The starting design is an antibody Fv that sits across a patch of strands and loops on a bacterial cupin. The structures and binding outcomes described here all come from a predictive model, and none has been measured.

Target: MSTYEQVIEHKSFSEPDETREFSHGKAEILRIGHSEVGRFTFRPGWRWTNDIQPLAQTPTCQAPHFQYHVAGKLAILMDDGTEIIAGPGDITSLPAGHDAWVVGDEAVVVVDWFGASNYARKA

Starting design: VH: QVQLQQSGPRLVRPSQTLSLTCAISGDSVSNTNAIHSWIRQSPSRGLEWLGRTFYRSRWENDYAVSVKSRITVNPDTSRNQFTLQLNSVTPEDTALYYCARGVMPSNGENEYYWGQGTLVTVSS VL: QSALTQPASVSGSPGQSITISCTGTSSDVGDLKNVTWYQQHPDKAPKVLLYYVDVRPSGVSSRFSGSKSGNTASLTISGLQAEDQADYHCSSLASNNLYVFGGGTKLTVL

In silico complex, binder last:
């Protein structure tokens, strides 16, 4: 029988539990509170179908995301044609079936509570 | 050097079907990064978006409410083109018709292309 | 009528800055999430000046800038030049995946 008694945990993305490098970016993972939280950095020129699709082996991203956008502008295209631009301060809740890319010359930084566990792993 | 070249009739009789073709060179119509649209322009109505086609897991279409009952936009991958069909035309469909292609970036910047335009007159 | 409203005409003198507005007038375009601005000279196809409200493609002069506040997007042309005399259009992606255009604005350089 497990207990859910919360203990104090304190971690920082300056010392991630795991870092996954990929073309034009990285994912930094923290394991905390029985959860995984990712900080994703996407450099200018990054696009999911170019830089992640070779690892994920699906036509578009099938991972749902729940993200806070820290920096940069991220364009998102859903498989049904819905387009959004997310910028600093935004929260996005994305179902499966999307593509995304960095807009402009500023790197995108997001914190992700859903999609972090398997992001940029080989399928 | 992507280019869009339009073709089709310049005069169509009322009640007939208007058919226009947009041929693409320099890239594929089935590029999953691309959205292909038809837009028309008239003095009284300005620019009017008519519809689009694009490929994700399958070909998808979206059409303007004003023409939805009469319009079809189809890709033709074997000829690398896409077409407009507008049924049951009236003189109010007289306009300069454009095809357009928007490509989401491979290098951080969206790319936009327009055909040269085809002036279509609907009259008897 | 368009779900996006633009002034019918705007004028300015060389060297001035002018602003053209594009206002969403229905609930499905009130957010103005994906605004594109176009310049159109006589007998020419429209040319994209800005997309995603304020992103300028390579080859477009830095005199063109965009912004959004509430349900109004704005195109600003600074340092107005004679060749800026043209029609200007806005478009937005509506919440139901349909694109809509504004009515267009004729810019006259005096």
């Amino acid at each position: 029988m497990s207990t859910y008694e919360q203990v104090i945990e304190h971690k920082s993305f300056s010392e991630p539990d795991e870092t996954r490098e990929f073309s034009h970016g990285k994912a930094e993972i923290l394991r905390i509170g029985h959860s995984e939280v990712g900080r994703f950095t996407f450099r200018p020129g990054w696009r999911w179908t170019n830089d992640i699709q070779p690892l994920a082996q699906t036509p578009t991203c099938q991972a749902p995301h729940f993200q806070y956008h820290v920096a940069g502008k991220l364009a998102i295209l859903m498989d049904d044609g819905t387009e959004i631009i997310a910028g600093p301060g935004d929260i996005t809740s994305l179902p499966a079936g999307h593509d995304a890319w960095v807009v402009g010359d500023e790197a995108v930084v997001v914190v992700d509570w859903f999609g972090a566990s398997n992001y940029a792993r080989k399928a | 050097q992507v280019q869009l070249q339009q073709s089709g009739p310049r005069l169509v009789r009322p009640s007939q079907t208007l058919s226009l073709t947009c041929a693409i060179s320099g890239d594929s119509v089935s590029n999953t990064n691309a959205i292909h649209s038809w837009i028309r322009q008239s003095p009284s109505r300005g620019l009017e978006w008519l519809g689009r086609t694009f490929y994700r897991s399958r070909w998808e279409n979206d059409y303007a409410v004003s023409v939805k009952s009469r319009i079809t936009v189809n890709p033709d991958t074997s000829r690398n083109q896409f077409t407009l069909q507008l049924n049951s035309v009236t003189p109010e469909d007289t306009a300069l018709y454009y095809c357009a292609r928007g490509v989401m970036p491979s290098n951080g910047e969206n790319e936009y292309y327009w055909g040269q335009g085809t002036l279509v007159t609907v009259s008897s | 009528q368009s779900a996006l409203t633009q002034p019918a005409s705007v004028s300015g003198s060389p060297g001035q800055s002018i602003t053209i507005s594009c206002t969403g007038t229905s609930s499905d375009v009130g957010d103005l999430k994906n605004v594109t601005w176009y310049q159109q000279h006589p007998d020419k196809a429209p040319k994209v000046l800005l997309y995603y409200v304020d992103v300028r493609p390579s080859g477009v002069s830095s005199r063109f800038s965009g912004s959004k506040s509430g349900n109004t997007a704005s195109l600003t042309i600074s340092g107005l030049q004679a060749e800026d005399q043209a029609d200007y259009h806005c478009s937005s992606l509506a919440s139901n995946n349909l694109y809509v255009f504004g009515g267009g604005t004729k810019l006259t350089v005096l």

Binder residues carry HC for the heavy chain or LC for the light chain, and residues without a prefix belong to the target. Numbering is sequential along each chain and follows no antibody scheme.

CDR-H2 faces the target's D79 to G81 stretch, while HC M104 and HC P105 in CDR-H3 rest against W101. HC N33 and the backbone of HC P105 hydrogen-bond to R47. LC N34, LC L93 and LC Y99 gather around E83, LC Y52 covers a hydrophobic patch, and LC D54 pairs with K73. This design is the first lead.

## Variant 1: CDR-H2 and CDR-L2

Q: What happens with HC R52→L / LC Y52→W / LC D54→W, which makes three contact residues more hydrophobic?

A: Predicted binding is reduced, and the starting design remains the current lead. In the lead, HC R52 hydrogen-bonds to the G81 backbone, LC Y52 lies against A75, I85 and V103, and LC D54 forms a salt bridge with K73. Leucine cannot supply that hydrogen bond, nor tryptophan that charge, but the variant has no reliable placement and the three effects cannot be separated.

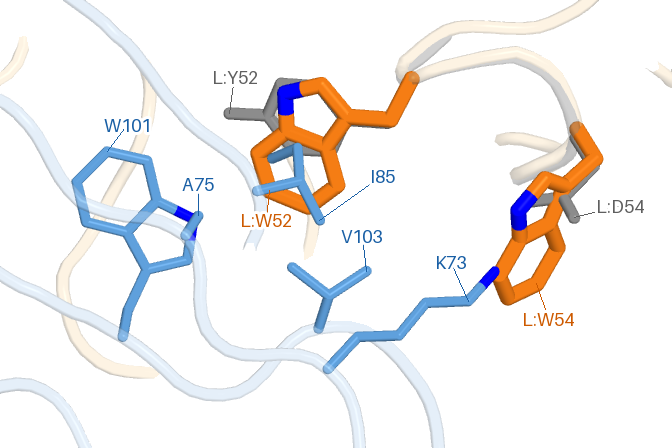
LC Y52→W / LC D54→W is overlaid on the lead's pose near K73, A75, I85 and V103, with old side chains gray, new ones orange and target residues blue. The close-ups each come from a single predicted structure, whose polar contacts are dashed; only those that persist from model to model count as bonds in the text.

## Variant 2: LC position 52

Q: How does LC Y52→W fare alone?

A: It is inferior by the score and is dropped. Tyrosine's fit against A75, I85 and V103 gives way to an uncertain binding mode. Tryptophan generally suits a nonpolar surface, so the contacts do not explain why it does worse in this setting.

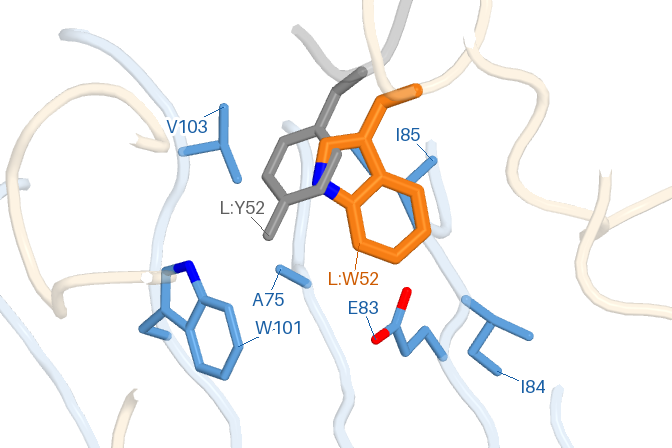
LC Y52→W is shown with A75, E83, I85, W101 and V103.

## Variant 3: LC position 34

Q: LC N34 in CDR-L1 faces the acidic E83, so what does LC N34→R do?

A: Predicted affinity falls, and the lead stands. Asparagine hydrogen-bonds to E83, whereas the arginine variant cannot be placed with confidence. The charges are complementary, but this position may lack room for so long a side chain.

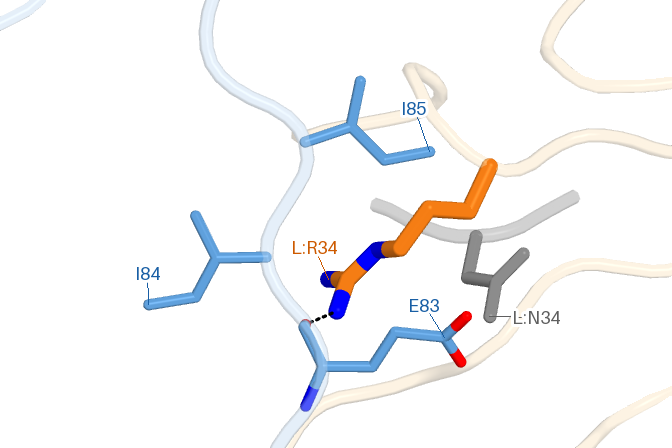
LC N34→R appears beside E83, I84 and I85.

## Variant 4: LC positions 52 and 54

Q: What follows from LC Y52→V / LC D54→Q in CDR-L2?

A: The predicted effect is negative, so neither substitution is kept. No dependable pose emerges. Valine probably covers less of A75, I85 and V103 than an aromatic ring does, and neutral glutamine cannot preserve the salt bridge to K73. Either could account for the result.

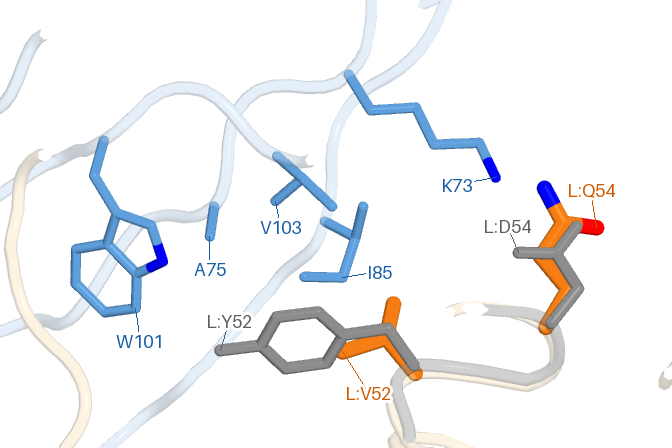
LC Y52→V / LC D54→Q is laid onto the lead's pose by K73, A75, I85 and V103.

## Variant 5: CDR-H3 and CDR-L1

Q: Where does HC M104→Y / LC N34→T rank?

A: Predicted binding is greatly improved, and this variant becomes the current lead. Methionine at HC 104 touches only W101, while tyrosine also reaches L77 and E83 and hydrogen-bonds to the latter. LC T34 gives up asparagine's bond to E83 and settles against I84 and I85, which suit its small, partly nonpolar side chain. Nearby, LC L32 gains contact with I84 and A86 and a backbone-to-backbone hydrogen bond with I85. CDR-L1 thus seems to sit closer along the target strand, although neither substitution can be credited alone.

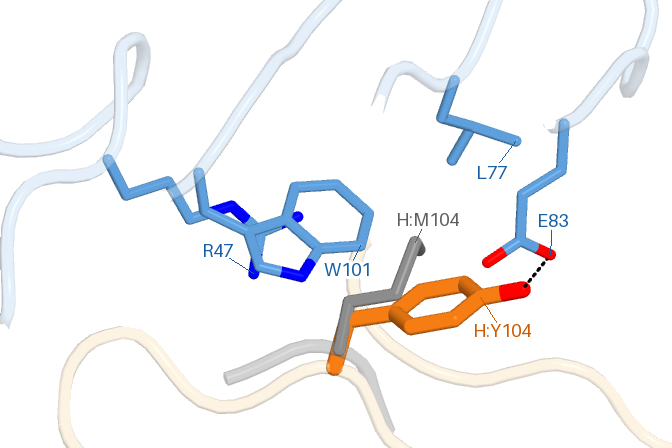
HC M104→Y is shown among R47, L77, E83 and W101.

## Variant 6: HC position 60

Q: Does the charge reversal HC E60→R matter at a CDR-H2 position with no stable target contact?

A: Predicted affinity rises, and the substitution joins the current lead. Arginine hydrogen-bonds to the D79 backbone and rests against D80, and HC R56 gains contact with D79. A long, positive side chain plausibly suits this acidic loop better than a glutamate, which the loop would tend to repel.

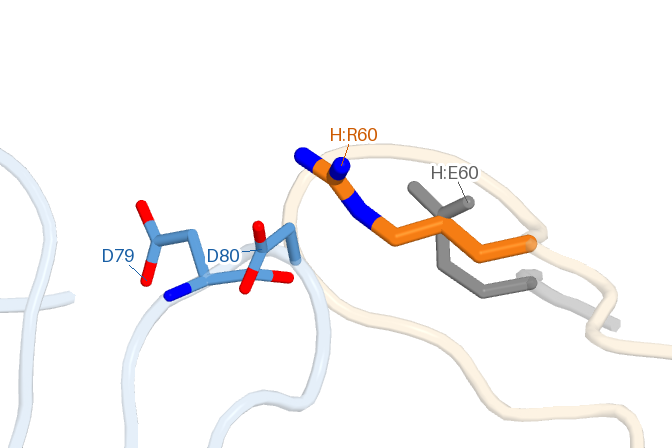
HC E60→R is shown next to D79 and D80.

## Variant 7: CDR-H2 and CDR-L1

Q: What is the effect of HC R60→K / LC L32→I / LC T34→R?

A: The variant is inferior by the score and is set aside. Lysine keeps the bond to the D79 backbone but loses D80. LC L32 contacts I84, I85, A86 and D90 and pairs with the I85 backbone, whereas isoleucine only grazes I85. LC R34 retains E83 but loses I84 and I85, and LC Y52 slips off A75. The thinner contact along the strand is a likely cause, consistent with arginine fitting poorly at LC 34.

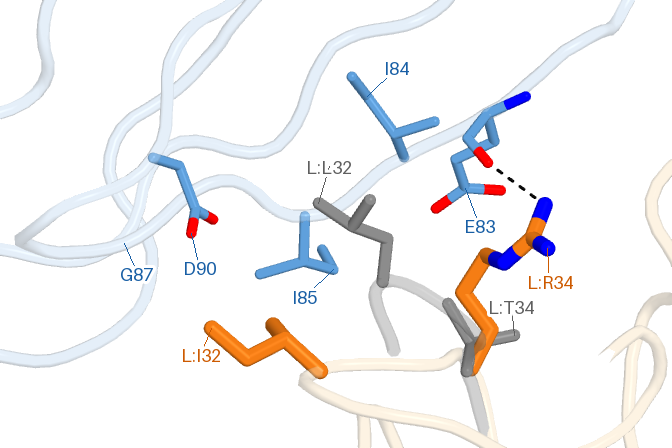
LC L32→I / LC T34→R is shown near E83, I84, I85 and D90, with the lead laid onto the variant's pose.

## Variant 8: CDR-H3 and CDR-L2

Q: How do two new tyrosines, HC P105→Y / LC D54→Y, affect the design?

A: Predicted binding is reduced, leaving the lead in place. HC Y105 keeps proline's contact with W101 and its backbone bond to R47, and adds packing against R47 and a hydrogen bond to the G45 backbone. LC Y54 still touches K73 but cannot form the salt bridge. Losing that charge pair, or proline's rigidity, may outweigh the added contacts.

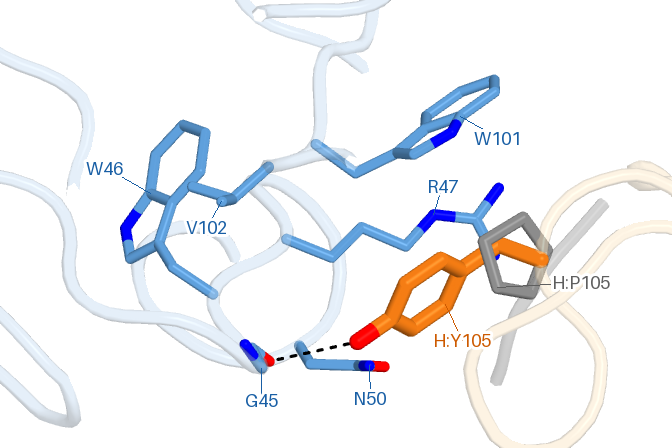
HC P105→Y is drawn with G45, R47, N50 and W101.

## Variant 9: LC positions 32 and 52

Q: What comes of LC L32→F / LC Y52→K?

A: Predicted affinity falls sharply, and both substitutions are discarded. In the lead, LC L32 lies along I84 to A86, while LC Y52 covers A75, I85, W101 and V103 and hydrogen-bonds to E83. The variant has no trustworthy pose. Lysine would bring a charge onto a largely nonpolar patch, and phenylalanine might crowd the strand.

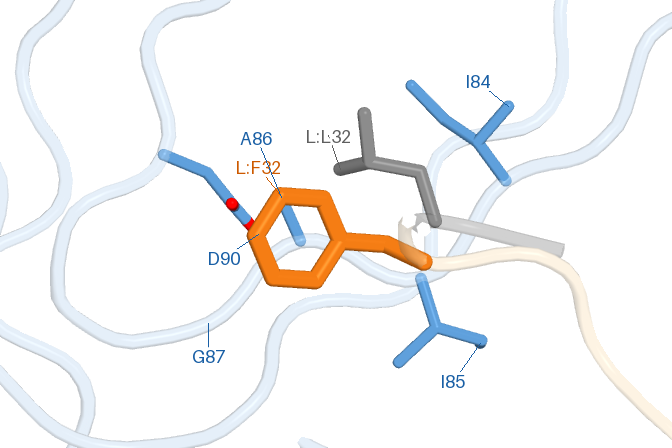
LC L32→F is overlaid on the lead's pose beside I84, I85, A86 and D90.

## Variant 10: HC position 52

Q: What does the single substitution HC R52→T do in CDR-H2?

A: The predicted effect is strongly negative, so arginine stays. It hydrogen-bonds to the G81 backbone, and with threonine the Fv no longer docks convincingly. Threonine is probably too short to span that gap, which suggests that this arginine helps anchor the loop.

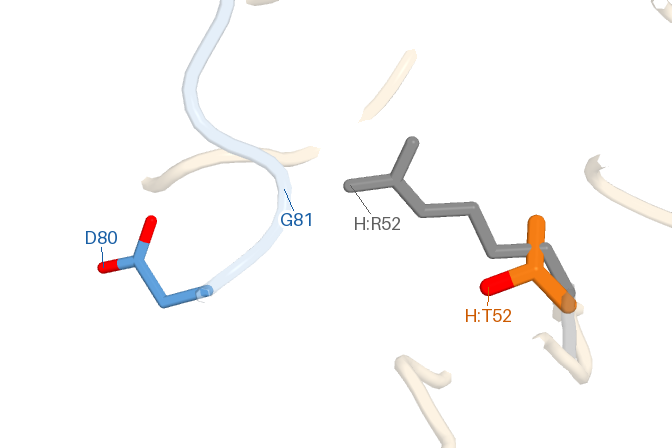
HC R52→T is placed on the lead's pose near D80 and G81.

## Variant 11: HC positions 104 and 106

Q: How does the design respond to HC Y104→S / HC S106→R in CDR-H3?

A: Predicted binding is essentially unchanged, and the lead is retained. HC S104 loses L77 and E83 but keeps W101 and hydrogen-bonds to R47. At HC 106, serine's faint touch on R47 and N50 gives way to no lasting contact. Elsewhere, HC R56 gains a bond to the L77 backbone and HC R60 loses D80. The gains and losses may roughly cancel.

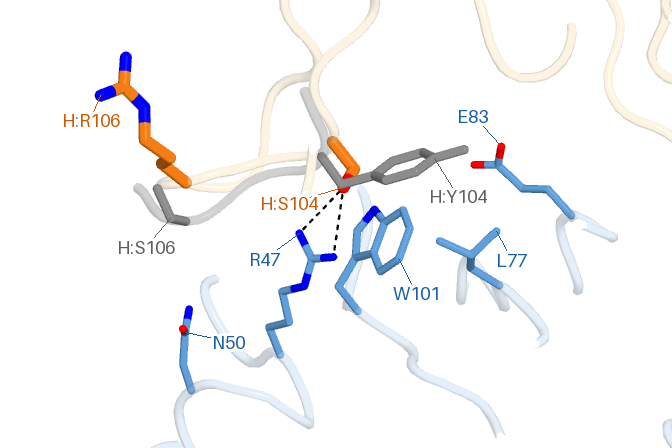
HC Y104→S / HC S106→R is shown with R47, N50, L77, E83 and W101.

## Variant 12: HC position 104

Q: What about a larger ring, HC Y104→W?

A: The two designs are about level by the score, and tyrosine is carried forward. Tryptophan keeps the contacts with L77 and W101 and the hydrogen bond to E83, losing only the packing against E83. Both residues offer an aromatic face and a hydrogen-bond donor, and the position appears tolerant of size.

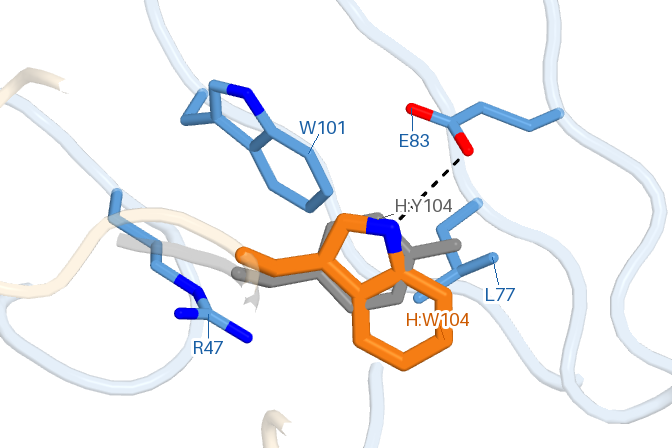
HC Y104→W appears among R47, L77, E83 and W101.

## Variant 13: CDR-H2, CDR-H3 and CDR-L3

Q: How does HC R56→K / HC Y104→N / LC N97→Q compare with the current lead?

A: Predicted affinity falls, and none of the three is kept. HC K56 still touches D79 but lacks arginine's salt bridge to it and its contact with L77. HC N104 holds only W101, and LC T34 loses E83. LC Q97 still bonds to D80 and T82, though no longer to the D80 backbone. Since HC 104 tolerates serine in variant 11, the lost salt bridge is a reasonable suspect, but it is not isolated.

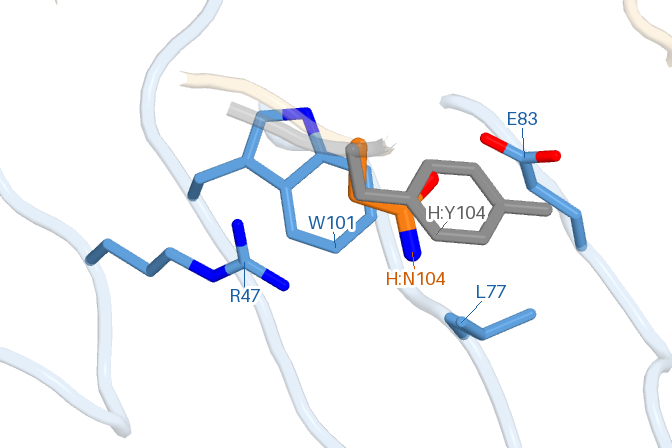
HC Y104→N is drawn with R47, L77, E83 and W101.

## Variant 14: HC positions 102 and 106, LC position 52

Q: What results from HC G102→R / HC S106→Q / LC Y52→W?

A: This variant is superior by the score and becomes the current lead. Where glycine makes no stable contact, HC R102 forms a salt bridge with E83. HC Q106 turns serine's light touch into hydrogen bonds with R47 and N50. LC W52 keeps tyrosine's nonpolar partners and its bond to E83. New hydrogen bonds also join the HC P105 backbone to W101, LC T34 to E83, and LC N97 to the T82 backbone.

LC Y52→W alone reduces predicted binding in the starting design. Here the altered surroundings may accommodate it, or the CDR-H3 substitutions may offset its cost.

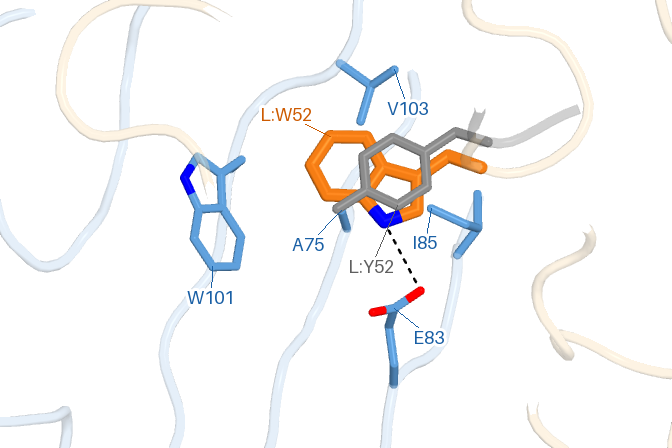
LC Y52→W is shown against A75, E83, I85, W101 and V103.

## Variant 15: HC position 54

Q: What happens when HC F54→V puts a smaller hydrophobic residue in CDR-H2?

A: Predicted binding is reduced, so phenylalanine remains. Its ring lies on D80 and G81, while valine makes no steady contact. HC R52 also loses its bond to G81, and HC R60 lets go of D79 and D80. The ring seems to help position both neighboring arginines.

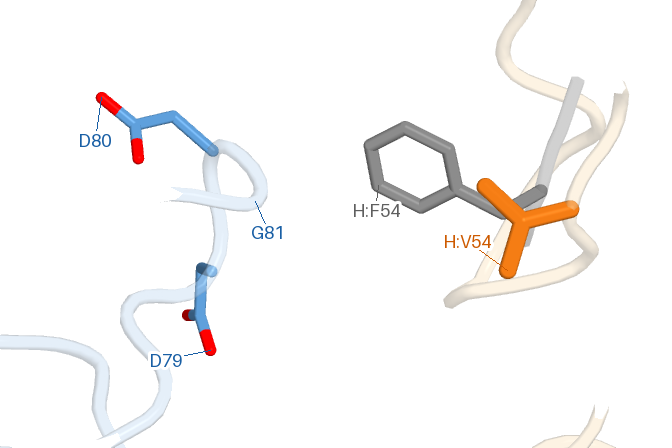
HC F54→V is shown beside D79, D80 and G81.

## Variant 16: CDR-H2 and CDR-L3

Q: Where does HC R56→V / HC S57→K / LC L93→K rank?

A: It is far inferior by the score, and the lead holds. In the lead, HC R56 contacts L77 and forms a salt bridge with D79, HC S57 brushes D79, and LC L93 rests on E83. The variant's placement is unreliable, so the cause is uncertain. Lysines near these acidic residues apparently do not make up for the side chains removed.

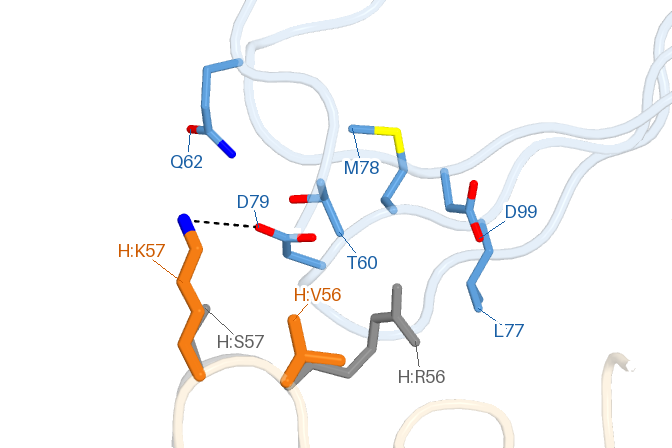
HC R56→V / HC S57→K is overlaid on the lead's pose near T60, L77, M78, D79 and D99.

## The final design and what the target favors

The best design overall is variant 14, whose predicted binding is greatly improved over the start. It carries HC E60→R / HC G102→R / HC M104→Y / HC S106→Q / LC N34→T / LC Y52→W, and its interface is modelled with confidence.

Final design: VH: QVQLQQSGPRLVRPSQTLSLTCAISGDSVSNTNAIHSWIRQSPSRGLEWLGRTFYRSRWRNDYAVSVKSRITVNPDTSRNQFTLQLNSVTPEDTALYYCARRVYPQNGENEYYWGQGTLVTVSS VL: QSALTQPASVSGSPGQSITISCTGTSSDVGDLKTVTWYQQHPDKAPKVLLYWVDVRPSGVSSRFSGSKSGNTASLTISGLQAEDQADYHCSSLASNNLYVFGGGTKLTVL

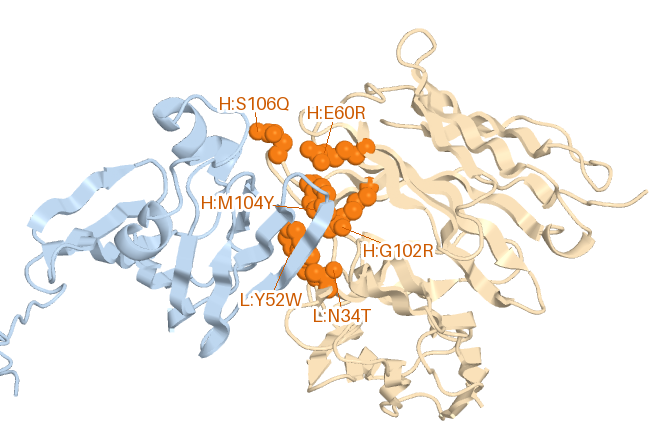
The whole final complex shows the target in pale blue and the binder in pale orange, with side chains that differ from the start as orange spheres.

Around the acidic D79 to G81 stretch, the predictions favor long, positive side chains beside an aromatic ring. Single substitutions support HC R52, HC F54 and HC R60, while the case for HC R56 rests on combined ones.

Along E83 to A86, they favor leucine at LC 32, with its backbone paired to I85, and a compact threonine at LC 34. The patch of A75, I85 and V103 is best served by an aromatic residue at LC 52, with tryptophan faring well only in the final combination, and K73 by aspartate at LC 54. In CDR-H3, the preferred combination offers HC R102 to E83, HC P105 to W101, and HC Q106 to R47 and N50. HC 104 is more permissive, with tyrosine and tryptophan about equal.

The predictions argue against shortening the CDR-H2 contact residues or placing arginine at LC 34. Less directly, they disfavor removing the ring at LC 52 or the negative charge at LC 54. Positive charge appears to help against this acidic site only where the side chain has both the room and the reach to meet a partner.